# Redesigning a nanobody against a Nudix hydrolase domain

The target was a Nudix hydrolase domain-containing protein from Bacilli.

Target sequence: MFIVNVEAAINHEGKWLVIERSQKEEHAGGMLSLVGGTVELGQQPVEILESNLKREVLEEVDVEIKNVNYLYSSAFVTDKNEHVLNIVFLCEYKSGIAYPKSPDEVEDVKWMSSDQIERHSKAPVYLKESIKQAELKISLTR

Starting nanobody, numbered sequentially along the chain: EVQLVESGGGVVQPGGSLRLSCVASRILPGFFQMAWYRQTPGNQRDWLATIISSGRTAYADSVKGRFTVSRDNAKNTVYLQMNSLRPEDTALYYCRDDFGDYWGQGTLVTVSS

Folding the sequences together gives this model.
């Protein structure tokens, strides 16, 4: 059985919304990541990934997103033997102030260029890869 | 690269007011999101207030109602009006351009009798 996780690569004017994970988080505390979370069943039977992603982004950093499109997916196993399917979406900023609205989950919020992310000591390889894929997709669709 | 220079810190009595300024050396693309933080020795920087290009603002609960963030785009400047200051507001205050993660050097505010 998979735990399904969704993440948003949110773009605004060439920069990406990045959070610093709270030290209270079970995994990767203090590392940079995309905003996201575990998919839970809601009231709607369709577009579950997109609706969960929009909810997580609003709840954690108080941002609304638009143009939510599949980017790519990956799978991994946690140290607790949990099988995770992670799905990344390419998104555009719509509105809102990005701040640590859920401080138990988010320590800091900022907008970073891909170069800044690539050079950042707290940016894990999977965040760098997600941003590289997002940049490639933008360049191919322009 | 963006340089941010804070000013307006100083010593003030409890209940007093100060206005901090943050001037940026470069305007591009017009300061989408700017924030104020503060730091006491041995602690991480605490977020206080944020303002975006539309003028919309958000505040930490600890300062809501006492602090007001504003901006003057023509002067490339962001302000923090601090009223009803308390001794626990004593800290080094930082301006941040959240759009690119640039920080100023800080300006010291001391609240004491």
């Amino acid at each position: 059985m998979f735990i399904v996780n969704v993440e948003a690569a949110i773009n605004h004017e060439g920069k990406w919304l990045v959070i610093e994970r709270s030290q209270k988080e079970e995994h990767a505390g203090g590392m940079l990541s995309l905003v996201g979370g575990t998919v839970e069943l809601g009231q709607q039977p369709v577009e579950i990934l997109e609706s969960n992603l929009k909810r997580e982004v609003l709840e954690e950093v108080d941002v609304e997103i638009k143009n939510v499109n599949y980017l790519y997916s990956s799978a991994f196993v946690t140290d607790k033997n949990e099988h995770v399917l992670n799905i990344v979406f390419l998104c555009e900023y719509k509105s809102g102030i990005a701040y640590p609205k859920s401080p138990d989950e988010v320590e800091d919020v900022k907008w970073m260029s891909s170069d800044q992310i690539e050079r950042h000591s707290k940016a894990p390889v999977y965040l760098k890869e997600s941003i590289k894929q997002a940049e490639l997709k933008i360049s191919l669709t322009r | 690269e963006v340089q941010l220079v804070e000013s307006g810190g100083g010593v003030v009595q409890p209940g007093g007011s100060l206005r901090l300024s943050c001037v940026a050396s470069r305007i591009l693309p017009g300061f989408f999101q700017m924030a104020w933080y503060r730091q006491t020795p041995g602690n991480q920087r605490d977020w206080l207030a944020t303002i975006i290009s539309s003028g919309r603002t958000a505040y930490a609960d600890s300062v809501k109602g006492r602090f007001t963030v504003s901006r003057d785009n023509a002067k490339n400047t962001v302000y923090l009006q601090m009223n009803s200051l308390r001794p626990e507001d004593t800290a080094l205050y930082y301006c941040r351009d959240d759009f690119g993660d640039y920080w100023g050097q800080g300006t010291l505010v001391t609240v004491s009798s």

All structures and binding effects described here were computed, and none was tested by experiment.

## Design 1: T57I + A58G + R96V + D98E

In the binder's CDR2, Thr57 grazed target Ile97 and Ala58 rested against it. In CDR3, Arg96 formed a salt bridge with target Asp108, hydrogen-bonded to the Val109 backbone and lay against the like-charged Lys110. Binder Asp98 shared a backbone hydrogen bond with target Trp111.

With all four replaced, the design was predicted to bind much more weakly, so the starting nanobody remained the parent sequence. No reliable pose emerged. Valine cannot reproduce arginine's polar contacts, a plausible cause, though the other changes may have contributed.

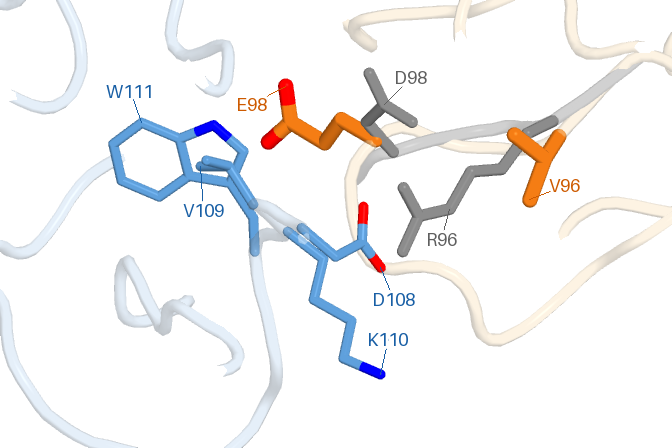
D98E and R96V near target Asp108, Val109, Lys110 and Trp111, overlaid on the earlier pose, with old side chains gray, new ones orange and target residues blue. These views use one predicted model apiece and draw its polar contacts as dashes; only those that persist from model to model count as bonds in the text.

## Design 2: P29S + T50I + A58I

Binder Pro29, in CDR1, had no lasting target contact, while Thr50 and Ala58 in CDR2 both touched target Ile97.

This combination was predicted to bind more tightly and became the parent sequence. Both isoleucines lay against target Ile97, Ile58 also reached target Tyr99, and Ser29 made no persistent contact. Larger nonpolar side chains probably covered this hydrophobic patch better, although no change was tested alone.

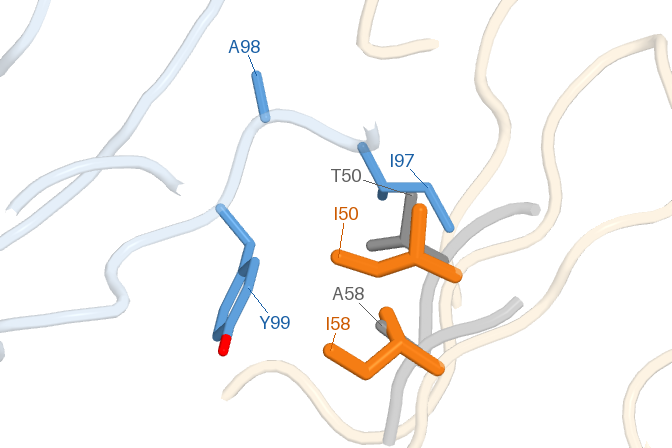
A58I and T50I beside target Ile97, Ala98 and Tyr99.

## Design 3: F32W + Q33V + R56H + F99H

In CDR1, Phe32 nestled against target His12, Tyr93 and Trp111, and Gln33 hydrogen-bonded to the target's Ala98 backbone. CDR2 Arg56 brushed target Gly96 and Ile97, while CDR3 Phe99 contacted target His12, Glu13, Lys15 and Trp111.

Weaker binding was predicted, and the parent sequence stayed. In the shifted pose, Trp32 lacked steady contact, and Val33, His56 and His99 only skimmed the target. Binder Phe31 picked up target His12 and Glu13, but Arg96 lost its hydrogen bond to target Val109, and binder Gly100 lost those to target Trp111 and Gln116. Replacing both phenylalanines may have unseated the loops.

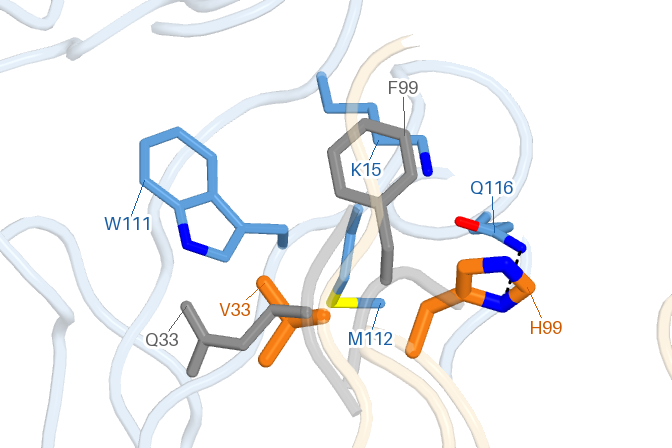
F99H and Q33V near target Lys15, Trp111, Met112 and Gln116, with the old binder overlaid on the new pose.

## Design 4: F32Y + I50L + R96K

Binder Phe32 sat against target His12, Tyr93 and Trp111, and Ile50 against target Ile97. Arg96 bonded to target Asp108 and Val109.

The design was predicted to bind far more weakly and was dropped. Its placement was too uncertain to read new contacts. Each change preserved the general chemical class, suggesting that at least one position needed a particular shape.

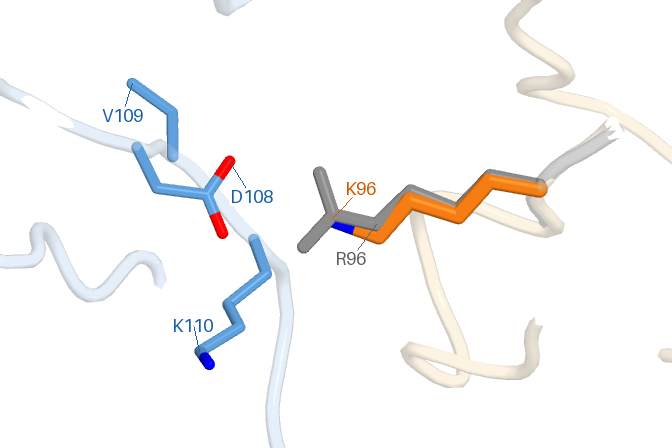
R96K overlaid on the earlier pose, with target Asp108, Val109 and Lys110.

## Design 5: I52V + I58V + R96Q

CDR2 residues Ile52 and Ile58 covered target Ile97, with Ile58 also meeting target Tyr99. Binder Arg96 paired with target Asp108.

Predicted binding weakened sharply, leaving the parent sequence in place. No dependable pose was found. Glutamine cannot form the salt bridge and valine offers less surface than isoleucine, so either could have mattered.

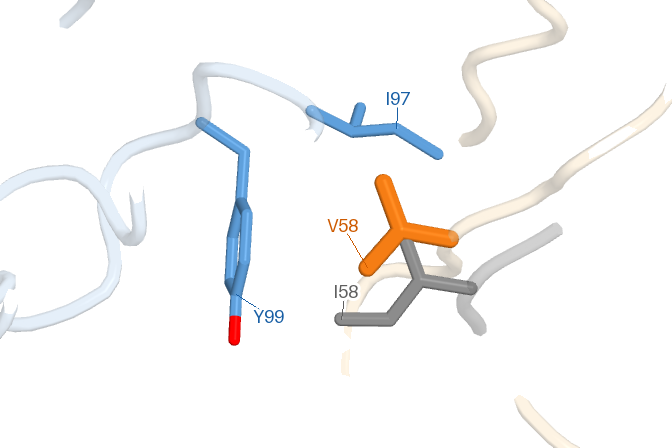
I58V beside target Ile97 and Tyr99.

## Design 6: R56E

Binder Arg56 made only glancing contact with target Gly96 and Ile97.

With glutamate there, the nanobody was predicted to bind more tightly, and the change was carried forward. Glu56 settled against target Ile97, perhaps because its shorter side chain fitted more easily. It formed no salt bridge, so the contacts did not show whether reversing the charge mattered.

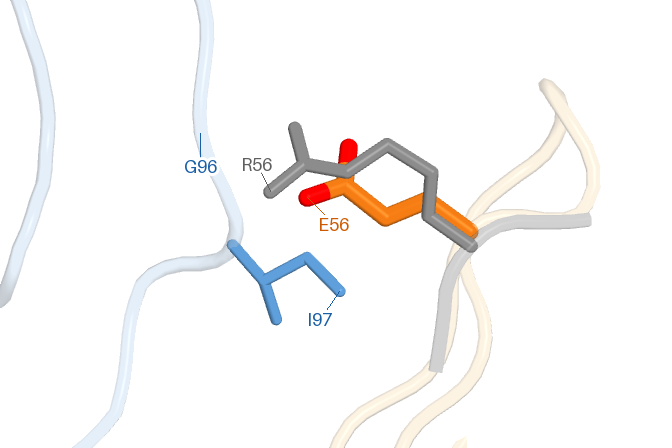
R56E beside target Gly96 and Ile97.

## Design 7: F32L + E56T + I58M + Y102P

Binder Phe32 met target His12, Tyr93 and Trp111. Glu56 and Ile58 lay on the target's Ile97 patch, and CDR3 Tyr102 grazed target Gln116.

Much weaker binding was predicted, and none of the changes was kept. The complex could not be modeled with confidence. Losing the ring at position 32 or constraining the CDR3 backbone with proline were possible causes.

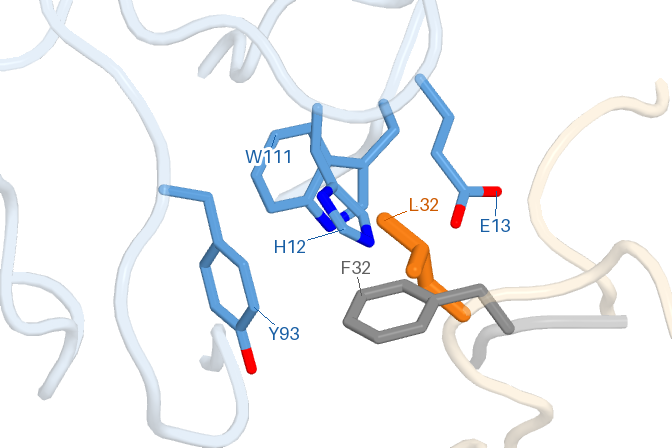
F32L overlaid on the earlier pose, with target His12, Glu13, Tyr93 and Trp111.

## Design 8: I50T + I58A + D98E

Binder Ile50 and Ile58, which together covered target Ile97 and Tyr99, returned to their starting identities. Asp98, backbone-bonded to target Trp111, was lengthened to glutamate.

This design was predicted to bind much more weakly and was set aside. Thr50 and Ala58 still touched target Ile97, but position 58 no longer reached Tyr99. Glu98 kept the backbone bond while bringing its negative charge near target Asp108. Elsewhere, binder Gln33 gained a hydrogen bond to target Trp111, and framework Trp47 left target Pro100. Reduced packing and charge repulsion probably acted together.

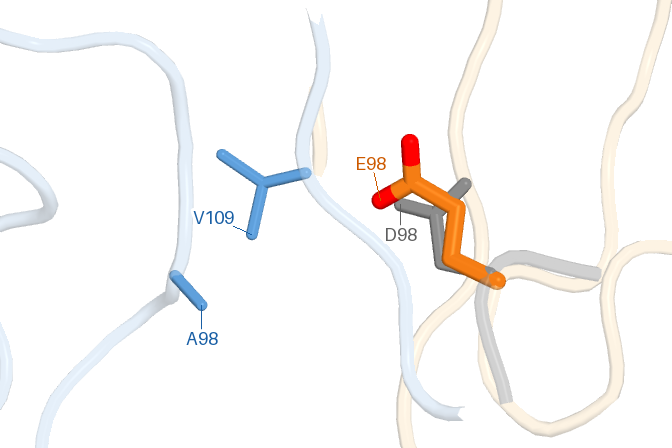
D98E with target Ala98 and Val109.

## Design 9: I50L + E56P + T57N + F99L

Binder Ile50 and Glu56 rested on target Ile97, which Thr57 touched lightly. Phe99 lay against target His12, Glu13, Lys15 and Trp111.

The parent sequence was retained, as the variant was predicted to bind far more weakly. Without a trustworthy pose, the cause remained open: proline might have distorted CDR2, and leucine might have covered less of the target than Phe99 had.

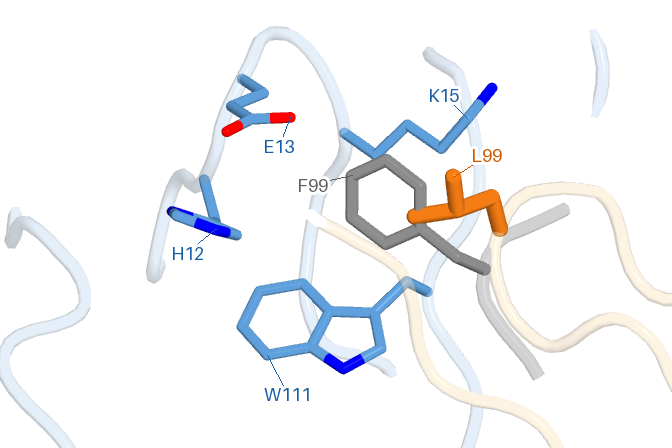
F99L overlaid on the earlier pose, with target His12, Glu13, Lys15 and Trp111.

## Design 10: G30Y + S53D + D98Y + Y102K

Neither CDR1 Gly30 nor CDR2 Ser53 touched the target consistently. Binder Asp98 made its backbone bond with target Trp111, and Tyr102 brushed target Gln116.

Predicted to bind more tightly, this design became the parent sequence. Tyr98 packed against target Trp111 in place of the backbone bond, while Tyr30, Asp53 and Lys102 had no stable contacts. Hydrogen bonds appeared between binder Gln33 and target Trp111, and between the Phe99 backbone and target Lys15. Binder Gly100 lost its bonds to target Trp111 and Gln116, and Trp47 lost contact with target Pro100.

Aromatic packing on the tryptophan may have outweighed these losses, but D98Y was never isolated.

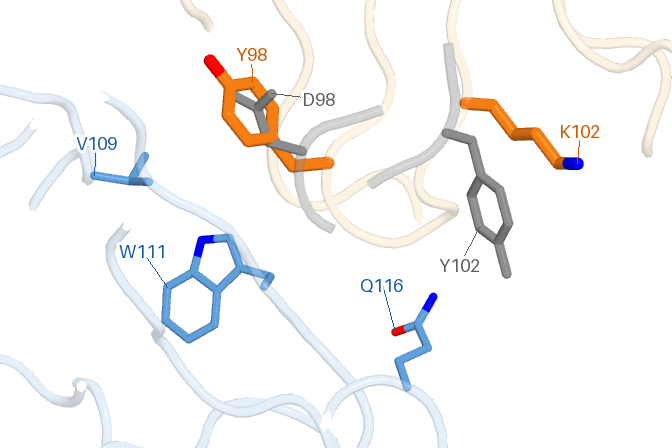
D98Y and Y102K with target Val109, Trp111 and Gln116.

## Design 11: I50T + I52L + Y98G

Binder Ile50 and Ile52 contacted target Ile97, and Tyr98 leaned on target Trp111.

The changes were predicted to weaken binding greatly and were discarded. No clear pose resulted. Threonine and glycine removed nonpolar surface from separate parts of the interface, and glycine may also have loosened CDR3.

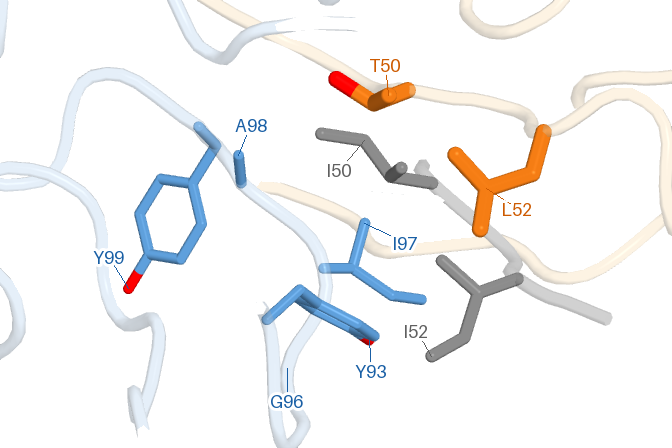
I50T and I52L near target Tyr93, Gly96, Ile97, Ala98 and Tyr99.

## Design 12: T57I

Binder Thr57, only lightly in contact with target Ile97, became a larger residue with no hydroxyl.

The nanobody was predicted to bind much more weakly, so threonine stayed. The variant could not be placed reliably. The slight original contact did not explain so large an effect; Thr57 may instead have supported the shape of CDR2.

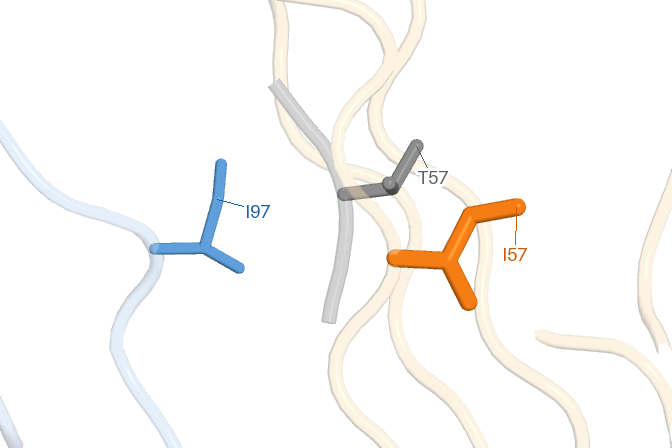
T57I beside target Ile97.

## Design 13: T57D

The same binder threonine, at the edge of target Ile97, was exchanged for negatively charged aspartate.

Far weaker binding was again predicted, with no convincing pose, and the change was dropped. That both nonpolar and charged replacements fared poorly suggested a need for threonine's combination of small size, branching and a hydroxyl.

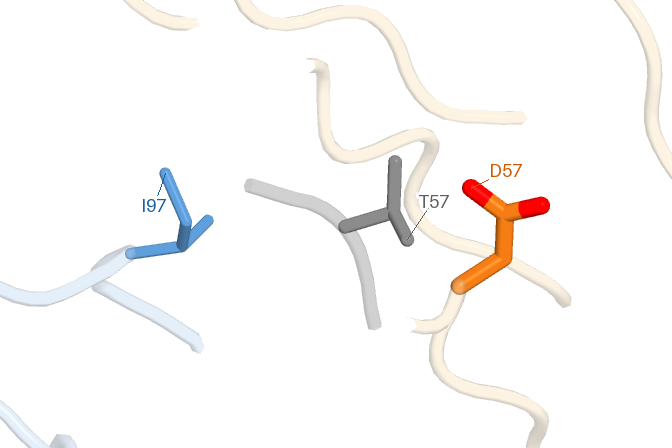
T57D beside target Ile97.

## Design 14: F32S

The ring of binder Phe32 lay against target His12, Tyr93 and Trp111.

The serine variant was predicted to bind more weakly and was not kept. Ser32 made no lasting contact, binder Gln33 lost its bond to target Trp111, and Phe99 lost contact with target Glu13. The ring apparently both filled this aromatic site and steadied neighboring contacts.

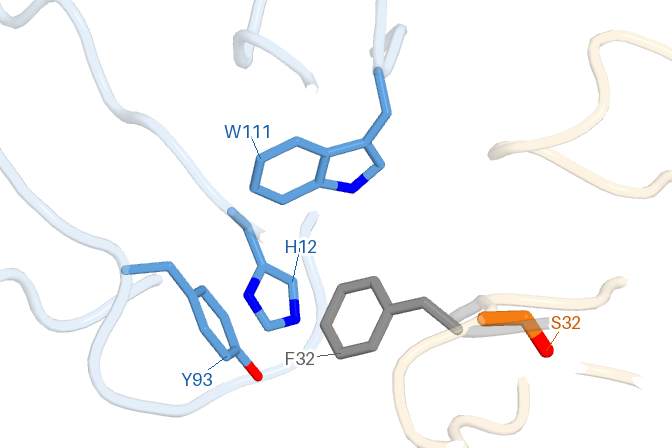
F32S with target His12, Tyr93 and Trp111.

## Design 15: R96K

Binder Arg96 bridged to target Asp108 and hydrogen-bonded to the Val109 backbone, close to the target's positive Lys110.

Although lysine preserved the charge, the design was predicted to bind much more weakly, and arginine remained. No reliable complex emerged. Arginine's longer reach and flat guanidinium group probably let it engage both partners at once. This change might also have accounted for much of the loss in design 4.

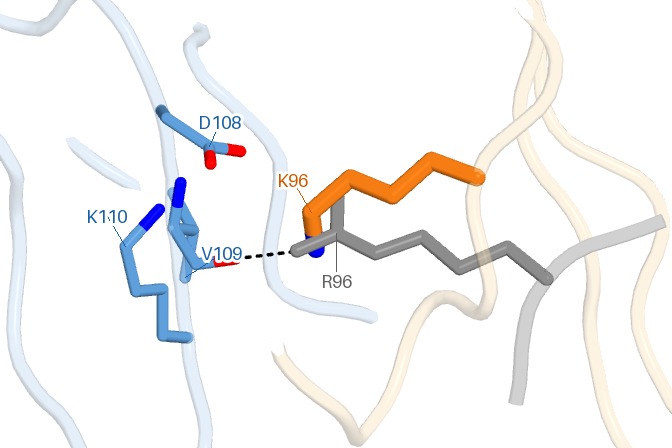
R96K with target Asp108, Val109 and Lys110.

## Design 16: F32D + T57V + I58L + F99H

Binder Phe32 and Phe99 shared the surface around target His12 and Trp111. Thr57 grazed target Ile97, while Ile58 covered both it and target Tyr99.

Binding was predicted to be far weaker, and the parent sequence stood. The pose was uncertain. Polar replacements for both phenylalanines likely cost packing, and the sensitive Thr57 had changed too.

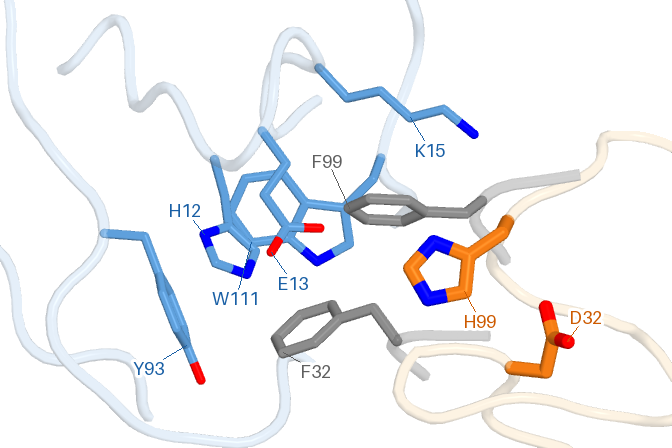
F99H and F32D with target His12, Glu13, Lys15, Tyr93 and Trp111.

## Design 17: F99L

Binder Phe99 spanned target His12, Glu13, Lys15 and Trp111, and its backbone hydrogen-bonded to Lys15.

With leucine, the nanobody was predicted to bind more weakly, so phenylalanine was retained. Leu99 kept only the packing against target Lys15. Binder Tyr98 moved from target Trp111 to Val109, and binder Asp101 gained a salt bridge with target Lys110. That bridge seemingly could not make up for the broad, flat ring.

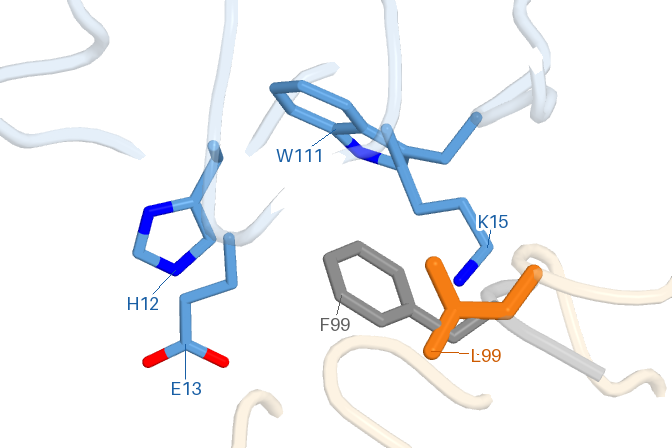
F99L with target His12, Glu13, Lys15 and Trp111.

## Design 18: F32G + T57D + I58V + D101L

Binder Phe32 contacted target His12, Tyr93 and Trp111, and Ile58 contacted target Ile97 and Tyr99. Thr57 skimmed target Ile97, as CDR3 Asp101 did target Gln116.

This variant was predicted to bind much more weakly and was discarded. Its contacts could not be assigned with confidence. T57D alone had caused a large predicted loss, and removing the Phe32 ring probably hurt as well.

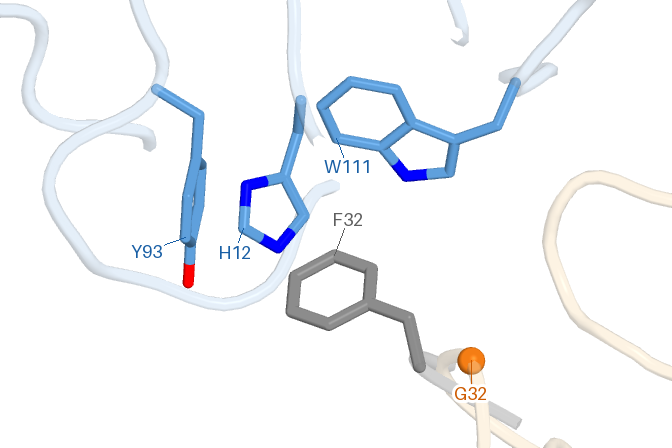
F32G overlaid on the earlier pose, with target His12, Tyr93 and Trp111.

## The resulting nanobody

Design 10 was the best overall and was predicted to bind much more tightly than the starting nanobody, with a confidently modeled interface. It carried P29S + G30Y + T50I + S53D + R56E + A58I + D98Y + Y102K.

Final sequence: EVQLVESGGGVVQPGGSLRLSCVASRILSYFFQMAWYRQTPGNQRDWLAIIIDSGETIYADSVKGRFTVSRDNAKNTVYLQMNSLRPEDTALYYCRDYFGDKWGQGTLVTVSS

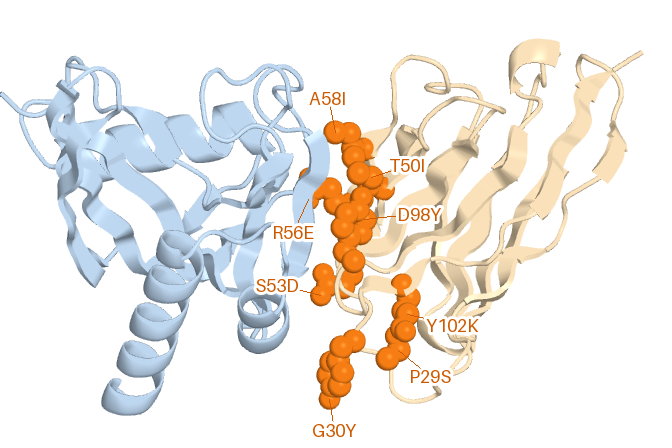
The final complex, with the target pale blue, the binder pale orange and side chains that differ from the start as orange spheres.

## What this target wanted from a binder

Around target His12 and Trp111, the predictions favored aromatic rings: phenylalanine at binder positions 32 and 99, each supported by a single change, and, less certainly, tyrosine at 98. Binder Gln33 added hydrogen bonds to target Ala98 and Trp111. Opposite target Asp108 and Val109, they favored arginine at 96, where positive charge alone was not enough.

Over target Ile97 and Tyr99, the favored surface was largely hydrophobic, formed by binder Trp47, Ile50, Ile52 and Ile58. Beside these, glutamate was preferred to arginine at 56, and threonine at 57 mattered despite its slight contact.

The predictions argued most clearly against replacing Arg96 or Thr57, and then against removing either phenylalanine ring. Smaller side chains at 50 and 58, and a glutamate at 98 near target Asp108, were also disfavored, though only in combined changes.